An arginine stood out from a patch of leucines on the target, a helix-turn-helix transcriptional regulator from a Chloroflexota bacterium, placing a charge on a largely greasy site. All structures and binding effects described here were computed, not measured.

Target sequence: MPSSRPESGTPIAIPPGVALVPEDFREKLEVIKRLTGLSWEGLATAMGVDSRQLWRWRKRGGEPGAGAMLALARISLRVPGGLALLLDEDVIVILGNREVNT

Starting minibinder, 83 residues: SDEEMERVRRELAAAGVTATRRRGPNGPEYEFVPVRRDENGNEFSITLILRSLRAALRYAPLLAQLLREMAAGKVEPANVIRQ

Co-folded model of the target and the binder:
Amino acid sequence: MPSSRPESGTPIAIPPGVALVPEDFREKLEVIKRLTGLSWEGLATAMGVDSRQLWRWRKRGGEPGAGAMLALARISLRVPGGLALLLDEDVIVILGNREVNT
Amino acid sequence: SDEEMERVRRELAAAGVTATRRRGPNGPEYEFVPVRRDENGNEFSITLILRSLRAALRYAPLLAQLLREMAAGKVEPANVIRQ
Repeated sequence: MPSSRPESGTPIAIPPGVALVPEDFREKLEVIKRLTGLSWEGLATAMGVDSRQLWRWRKRGGEPGAGAMLALARISLRVPGGLALLLDEDVIVILGNREVNT
Repeated sequence: SDEEMERVRRELAAAGVTATRRRGPNGPEYEFVPVRRDENGNEFSITLILRSLRAALRYAPLLAQLLREMAAGKVEPANVIRQ
């Protein structure tokens, strides 16, 4: 155990369900839908989820799986401020030339 | 803490993303850059920055995947800072 020993192949340090779902997911889902201009059916299609499952999240809450969160995050990136809203964190994306020699 | 940041760094490196902590104008910043970039480093162009260690720890796998997809041109972010 040469270092503090989470191995690259077995990372147990990231609890997937808790780490991936914001507390106000339902409200964020509605705001992101509005920002995208998509219909609810269009959003479900873009996320790759059944529209009935999306309706349940809208009305009853619950926790999406990691794949649905990733799909929603991709959509949120495509609207201004969407990812920061989804994650409740300042997220800055920089596009440009960088020296990334390391 | 430094131990937590090192854990993030190792997890992200296994996913092909370099993570560093630096001091920014509004406190610490956690910078994520995909490792797969052109050989010169001069054309590589996408970086994610967070200001919360909690967010970096919580969302590291999600952010790593998003960053890789943006670098591959599969997702185009709408609101970026150009440098």

That arginine, target R74, formed a salt bridge with E69 on the binder's second helix, which covered target L70, A73 and L77. The binder's third strand paired with the target strand from I92 to G96, and its C-terminal tail hydrogen-bonded to that strand's other edge. Each mutant was made from the template, meaning the best design up to that point.

One would expect the I46V mutant to bind more tightly than the starting design. On the binder's third strand, valine rested against target L95 as isoleucine had, while binder L48, M70 and P77 gained contacts with target V91, V93 and L95, respectively. Trimming a methyl group while keeping a strand-friendly branched side chain may have let the neighbours settle closer. This became the template.

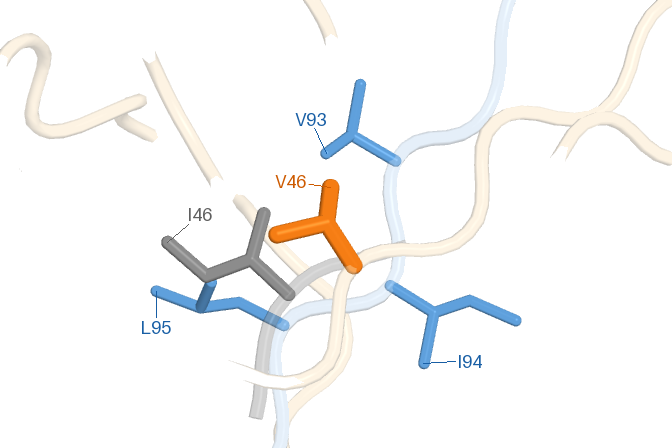
I46V beside target V93, I94 and L95, with the old side chain gray, the new one orange and target residues blue. Each close-up shows one of several predicted models, with close polar atoms joined by dashes; the text follows the consensus of the predictions, so the two can differ.

Incorporating V46R was predicted to reduce affinity sharply. Arginine still reached target L95, but binder L48, P77 and I81 came away from target V91, L95 and I94. A long, charged side chain probably fitted poorly in this compact hydrophobic cluster, and valine stayed.

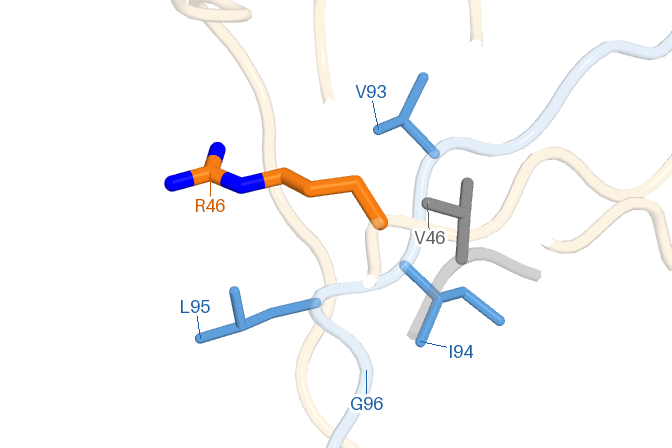
V46R beside target V93, I94, L95 and G96.

Against the target, the L62V mutant performed better than the template in the predictions. This second-helix residue kept target L70 and exchanged A73 for M69. Binder I49 gained packing against target I92 and binder S52 a hydrogen bond to target E89, although some packing was lost elsewhere. The shorter side chain may have seated the helix more comfortably, and it was carried forward with V46.

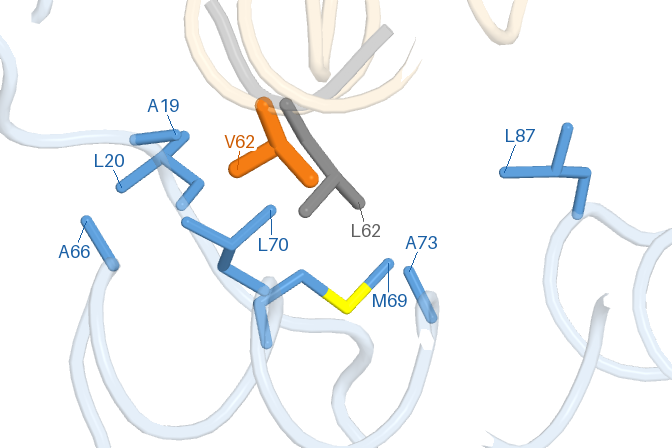
L62V among target residues including L20, M69, L70 and A73.

The V75I mutant would be expected to bind about as tightly as the template. In the loop after the binder's second helix, either side chain leaned on target L77. The added methyl found no new partner, binder A55 and V80 lost contacts with target E89 and V100, and the template stayed as it was.

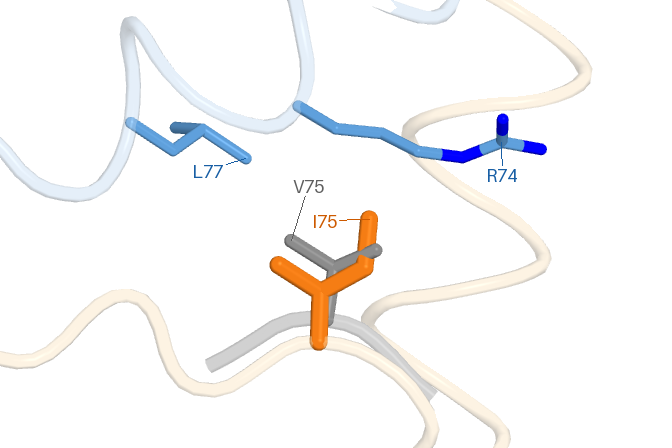
V75I beside target R74 and L77.

Introducing I49R, L50T, V62I and N79D together lowered the predicted affinity. On the binder's strand, R49 kept the backbone pairing with target I92, and T50 hydrogen-bonded to the backbone of target D90 but no longer packed against E89. Binder I62 traded target L70 for L20, while binder D79 left target N101 for P80 and G81. The binder shifted, and no one mutation could be blamed. None was kept.

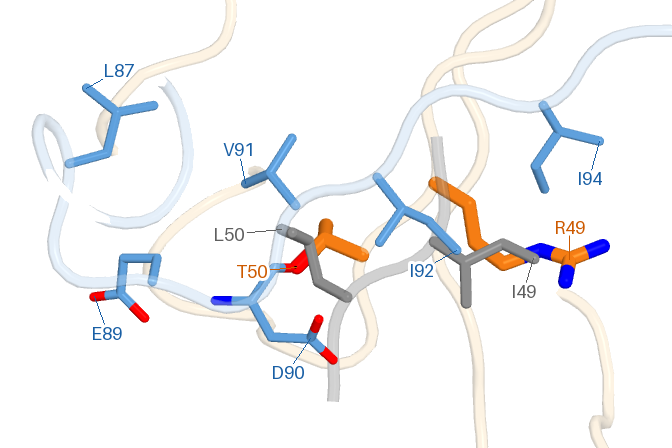
I49R and L50T beside target E89, D90, V91, I92 and I94.

The A15Q mutant was computed to perform on par with the template. Neither residue made a lasting contact with the target from this spot on the binder's first helix, which likely explained the indifference. Alanine remained.

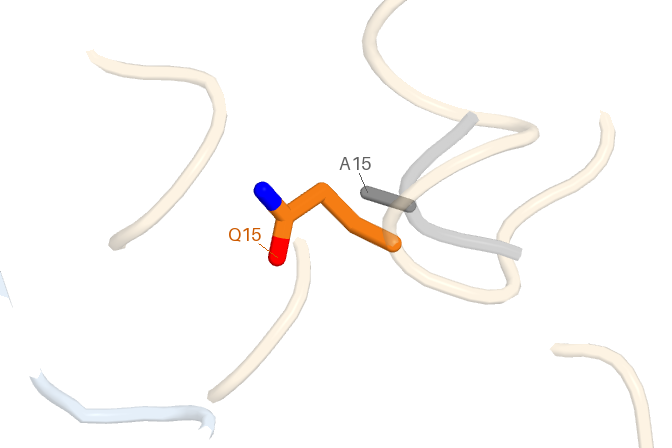
A15Q, with no target residue near enough to be drawn.

One would expect the A55K mutant to bind more weakly than the template. Alanine, early in the binder's second helix, had nestled against target L87 and E89, its backbone bonding to E89. Lysine instead bonded to the backbone of target L87 and D88, and the binder shifted, its F44 and R51 losing their packing against target L95 and D90. The new bonds apparently did not repay that rearrangement in this template, which was retained.

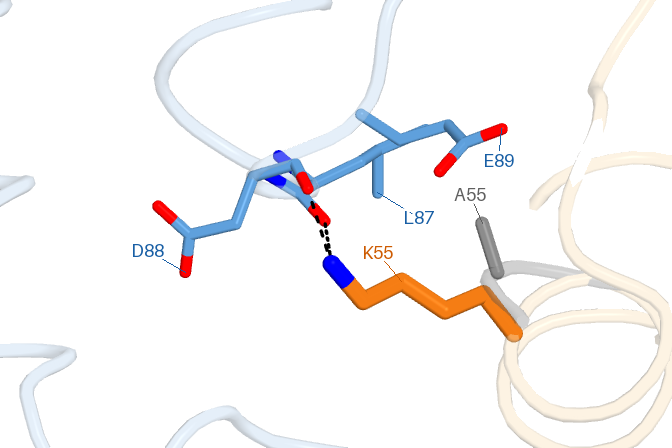
A55K beside target L87, D88 and E89.

Incorporating L50H cut the modelled affinity severely. Leucine, on the binder's third strand, had spanned target E89 and V91, whereas histidine touched only E89, and binder S52 and A55 lost their hydrogen bonds to that glutamate. A flat, polar ring seemed a poor substitute for an aliphatic partner to target V91, and it was discarded.

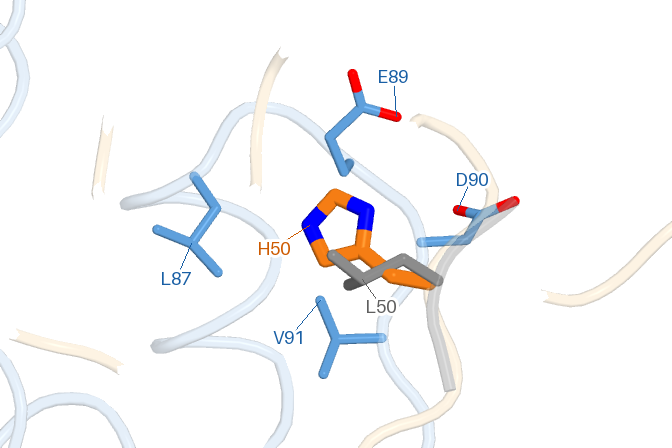
L50H beside target L87, E89, D90 and V91.

The E76W mutant fared worse than the template in the predictions and was dropped. In the binder's tail, glutamate had only grazed target R78, and tryptophan merely brushed L77, R78 and L95, so its ring probably found little burial. Farther off, binder R58 and Y59 lost contacts with the target loop from L20 to E23, for reasons the local contacts did not reveal.

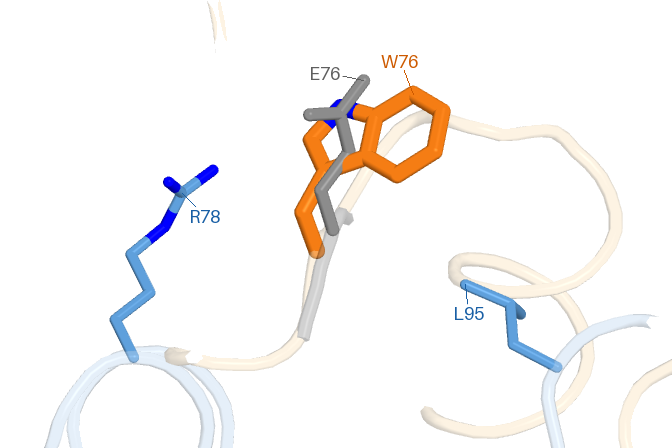
E76W near target R78 and L95, with the old binder laid onto the new pose.

Weaker binding than the template's would be expected of the A55Y mutant. Tyrosine kept target L87 but gave up E89, and the binder shifted, again pulling its F44 and R51 out of their packing against target L95 and D90. Lysine had done likewise, suggesting that bulk was the shared difficulty. The template kept alanine.

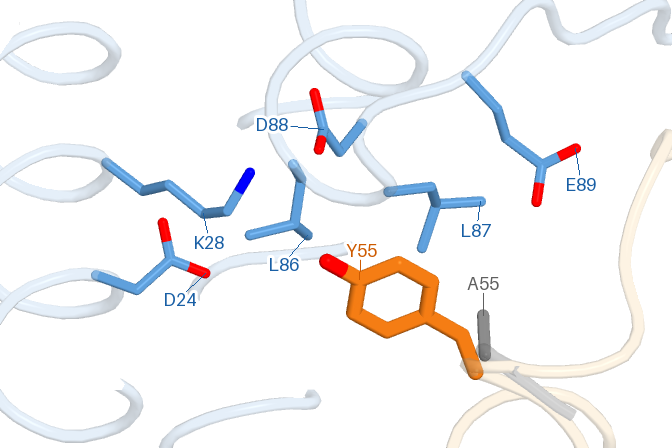
A55Y near target L87, D88 and E89, with the old binder superposed on the new pose.

Introducing L50T alone was predicted to weaken binding greatly. Threonine only skimmed target E89, D90 and V91, and the adjacent binder residues I49 and R51 lost their packing against target I92 and D90. Although threonine suits strands, it was probably too short and polar to fill the leucine's place, and it was not adopted.

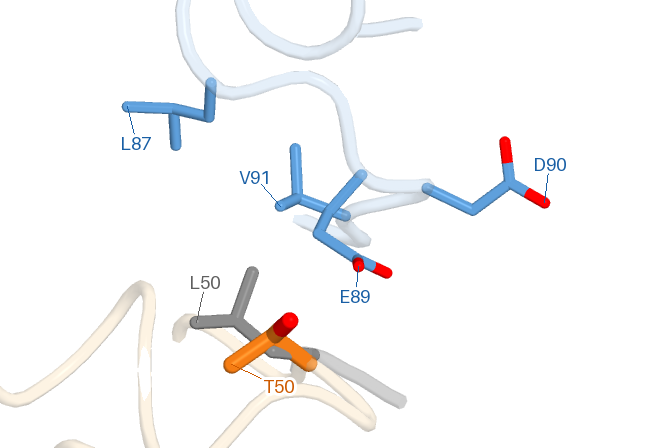
L50T beside target L87, E89, D90 and V91.

Against the target, the L50Q mutant performed far worse than the template in the calculations. Like histidine, glutamine held target E89 but lost V91, and the backbone bond from binder A55 to target E89 went too. Glutamine had the length that threonine lacked, so hydrophobic character appeared to matter as well as reach. Leucine stayed.

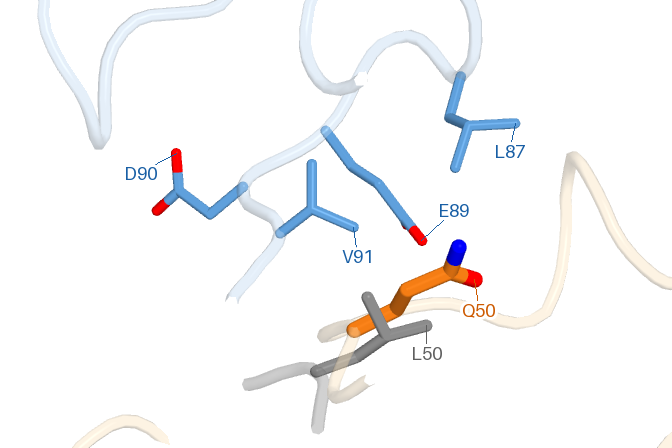
L50Q beside target L87, E89, D90 and V91.

One would expect the Q65Y mutant to bind much more weakly than the template. On the binder's second helix, tyrosine preserved the contact with target L70 and even added a hydrogen bond to target R74. Yet binder S52 and A55 lost hydrogen bonds to target E89, and A55 left target L87. Accommodating the ring may have unseated the start of the helix, and the mutation was set aside.

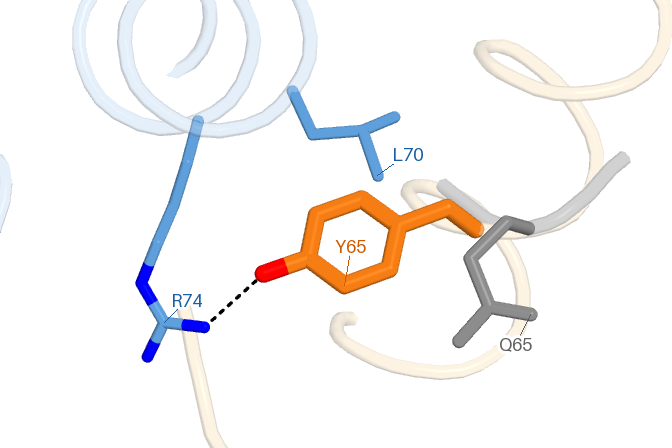
Q65Y beside target L70 and R74.

Combining E11G, A55F, V62I and L66I reduced the computed affinity. Binder position 11 had no stable target contact either way, though glycine tends to loosen a helix. Binder F55 kept target L87 without E89, binder I62 retained target M69 and L70, and binder I66 held target A73 and L77 but lost R74 and L83. The binder shifted, the individual costs could not be separated, and the template stood.

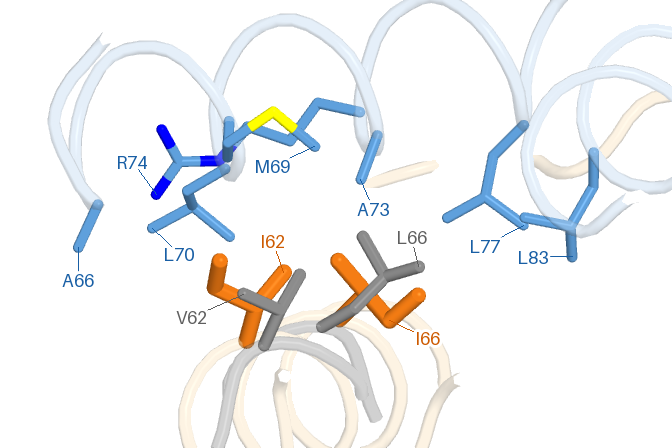
L66I and V62I among target M69, L70, A73, R74, L77 and L83.

The mutant carrying A15Q, D38K, A55K and V75I was predicted to outperform the template, and replaced it. Binder Q15 remained clear of the target, while K38, at a previously unengaged loop position, reached target T102, and nearby binder R36, R37 and G41 picked up target N101. Binder K55 traded alanine's contacts for bonds to the backbone of target L87 and D88, and binder I75 spread from target L77 to R74 and R78. Alone, A15Q and V75I had been neutral and A55K unfavorable, so the newly engaged loop was a tempting explanation, but D38K was never isolated and the gain belonged to the set.

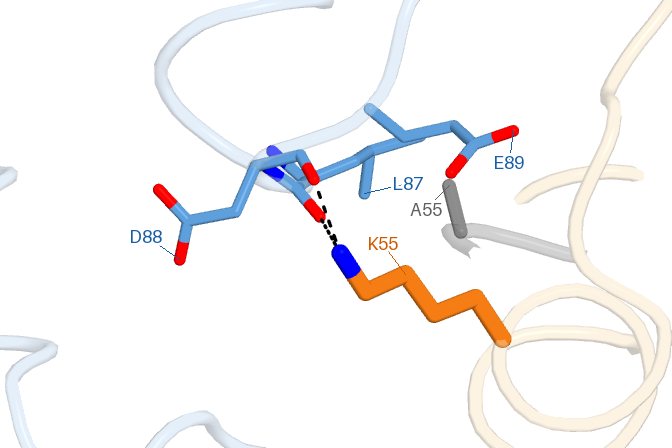
A55K in the combined mutant, beside target L87, D88 and E89.

The V46I mutant would be expected to bind far more weakly than this new template. The restored isoleucine still lay against target L95, but binder R36, R37 and K38 let go of target N101 and T102. The local contact did not explain so large an effect, though the preference for valine matched the earlier comparison. Valine was kept.

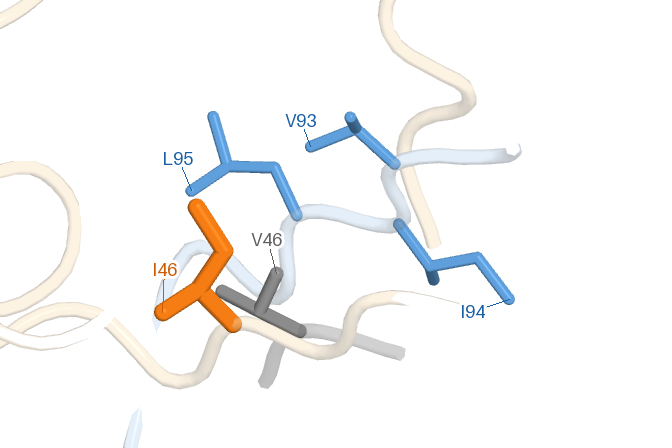
V46I beside target V93, I94 and L95.

Incorporating R51N, Q65I, V80I and I81V lowered the predicted affinity. Binder N51 kept the backbone bond to target E89, binder I65 still met target L70, and binder V81 preserved the pairing with target V93 and L95. Binder I80, however, lost target I94, and the binder loop from R36 to K38 again released target N101 and T102. Which mutation was responsible remained unclear, and none was retained.

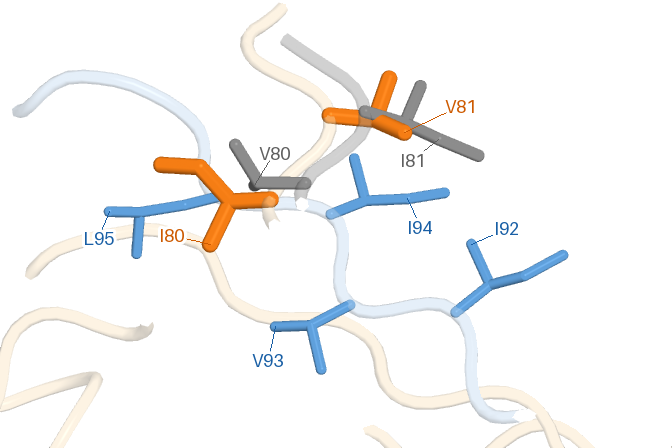
I81V and V80I beside target I92, V93, I94 and L95.

The best design overall carried A15Q, D38K, I46V, A55K, L62V and V75I. It had a confidently modelled interface and was predicted to bind far better than the starting design.

Final sequence: SDEEMERVRRELAAQGVTATRRRGPNGPEYEFVPVRRKENGNEFSVTLILRSLRKALRYAPVLAQLLREMAAGKIEPANVIRQ

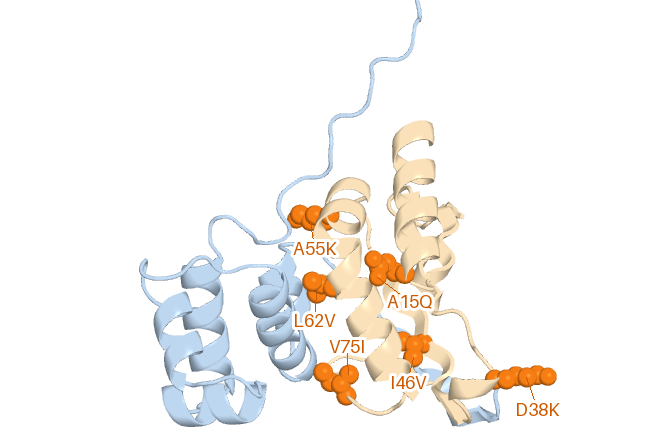
The whole final complex, with the target pale blue, the binder pale orange and side chains that differ from the start as orange spheres.

The predictions favored a binder that held both edges of the target's I92 to G96 strand through backbone bonds, from binder S45, T47 and I49 on one side and I81 and Q83 on the other. Along that strand they preferred a compact valine at binder position 46 against target L95, and a leucine at 50 against target E89 and V91. On the binder's helix they favored valine over leucine at 62, facing target M69 and L70. The best design also kept Y59, L66 and M70 on the target's hydrophobic surface and E69 paired with target R74, though none of these was tested alone. Contact between the binder loop around K38 and the target's C-terminus accompanied the last gain and vanished in both later losses.

The predictions argued against larger side chains at binder position 46, polar ones at 50, tyrosine at 65 and tryptophan at 76. At 55, alanine beat lysine and tyrosine as single changes, and lysine succeeded only in company. A new hydrogen bond was by itself a poor guide, since several mutants gained one while losing their hold around target E89 and D90, and were predicted to bind more weakly.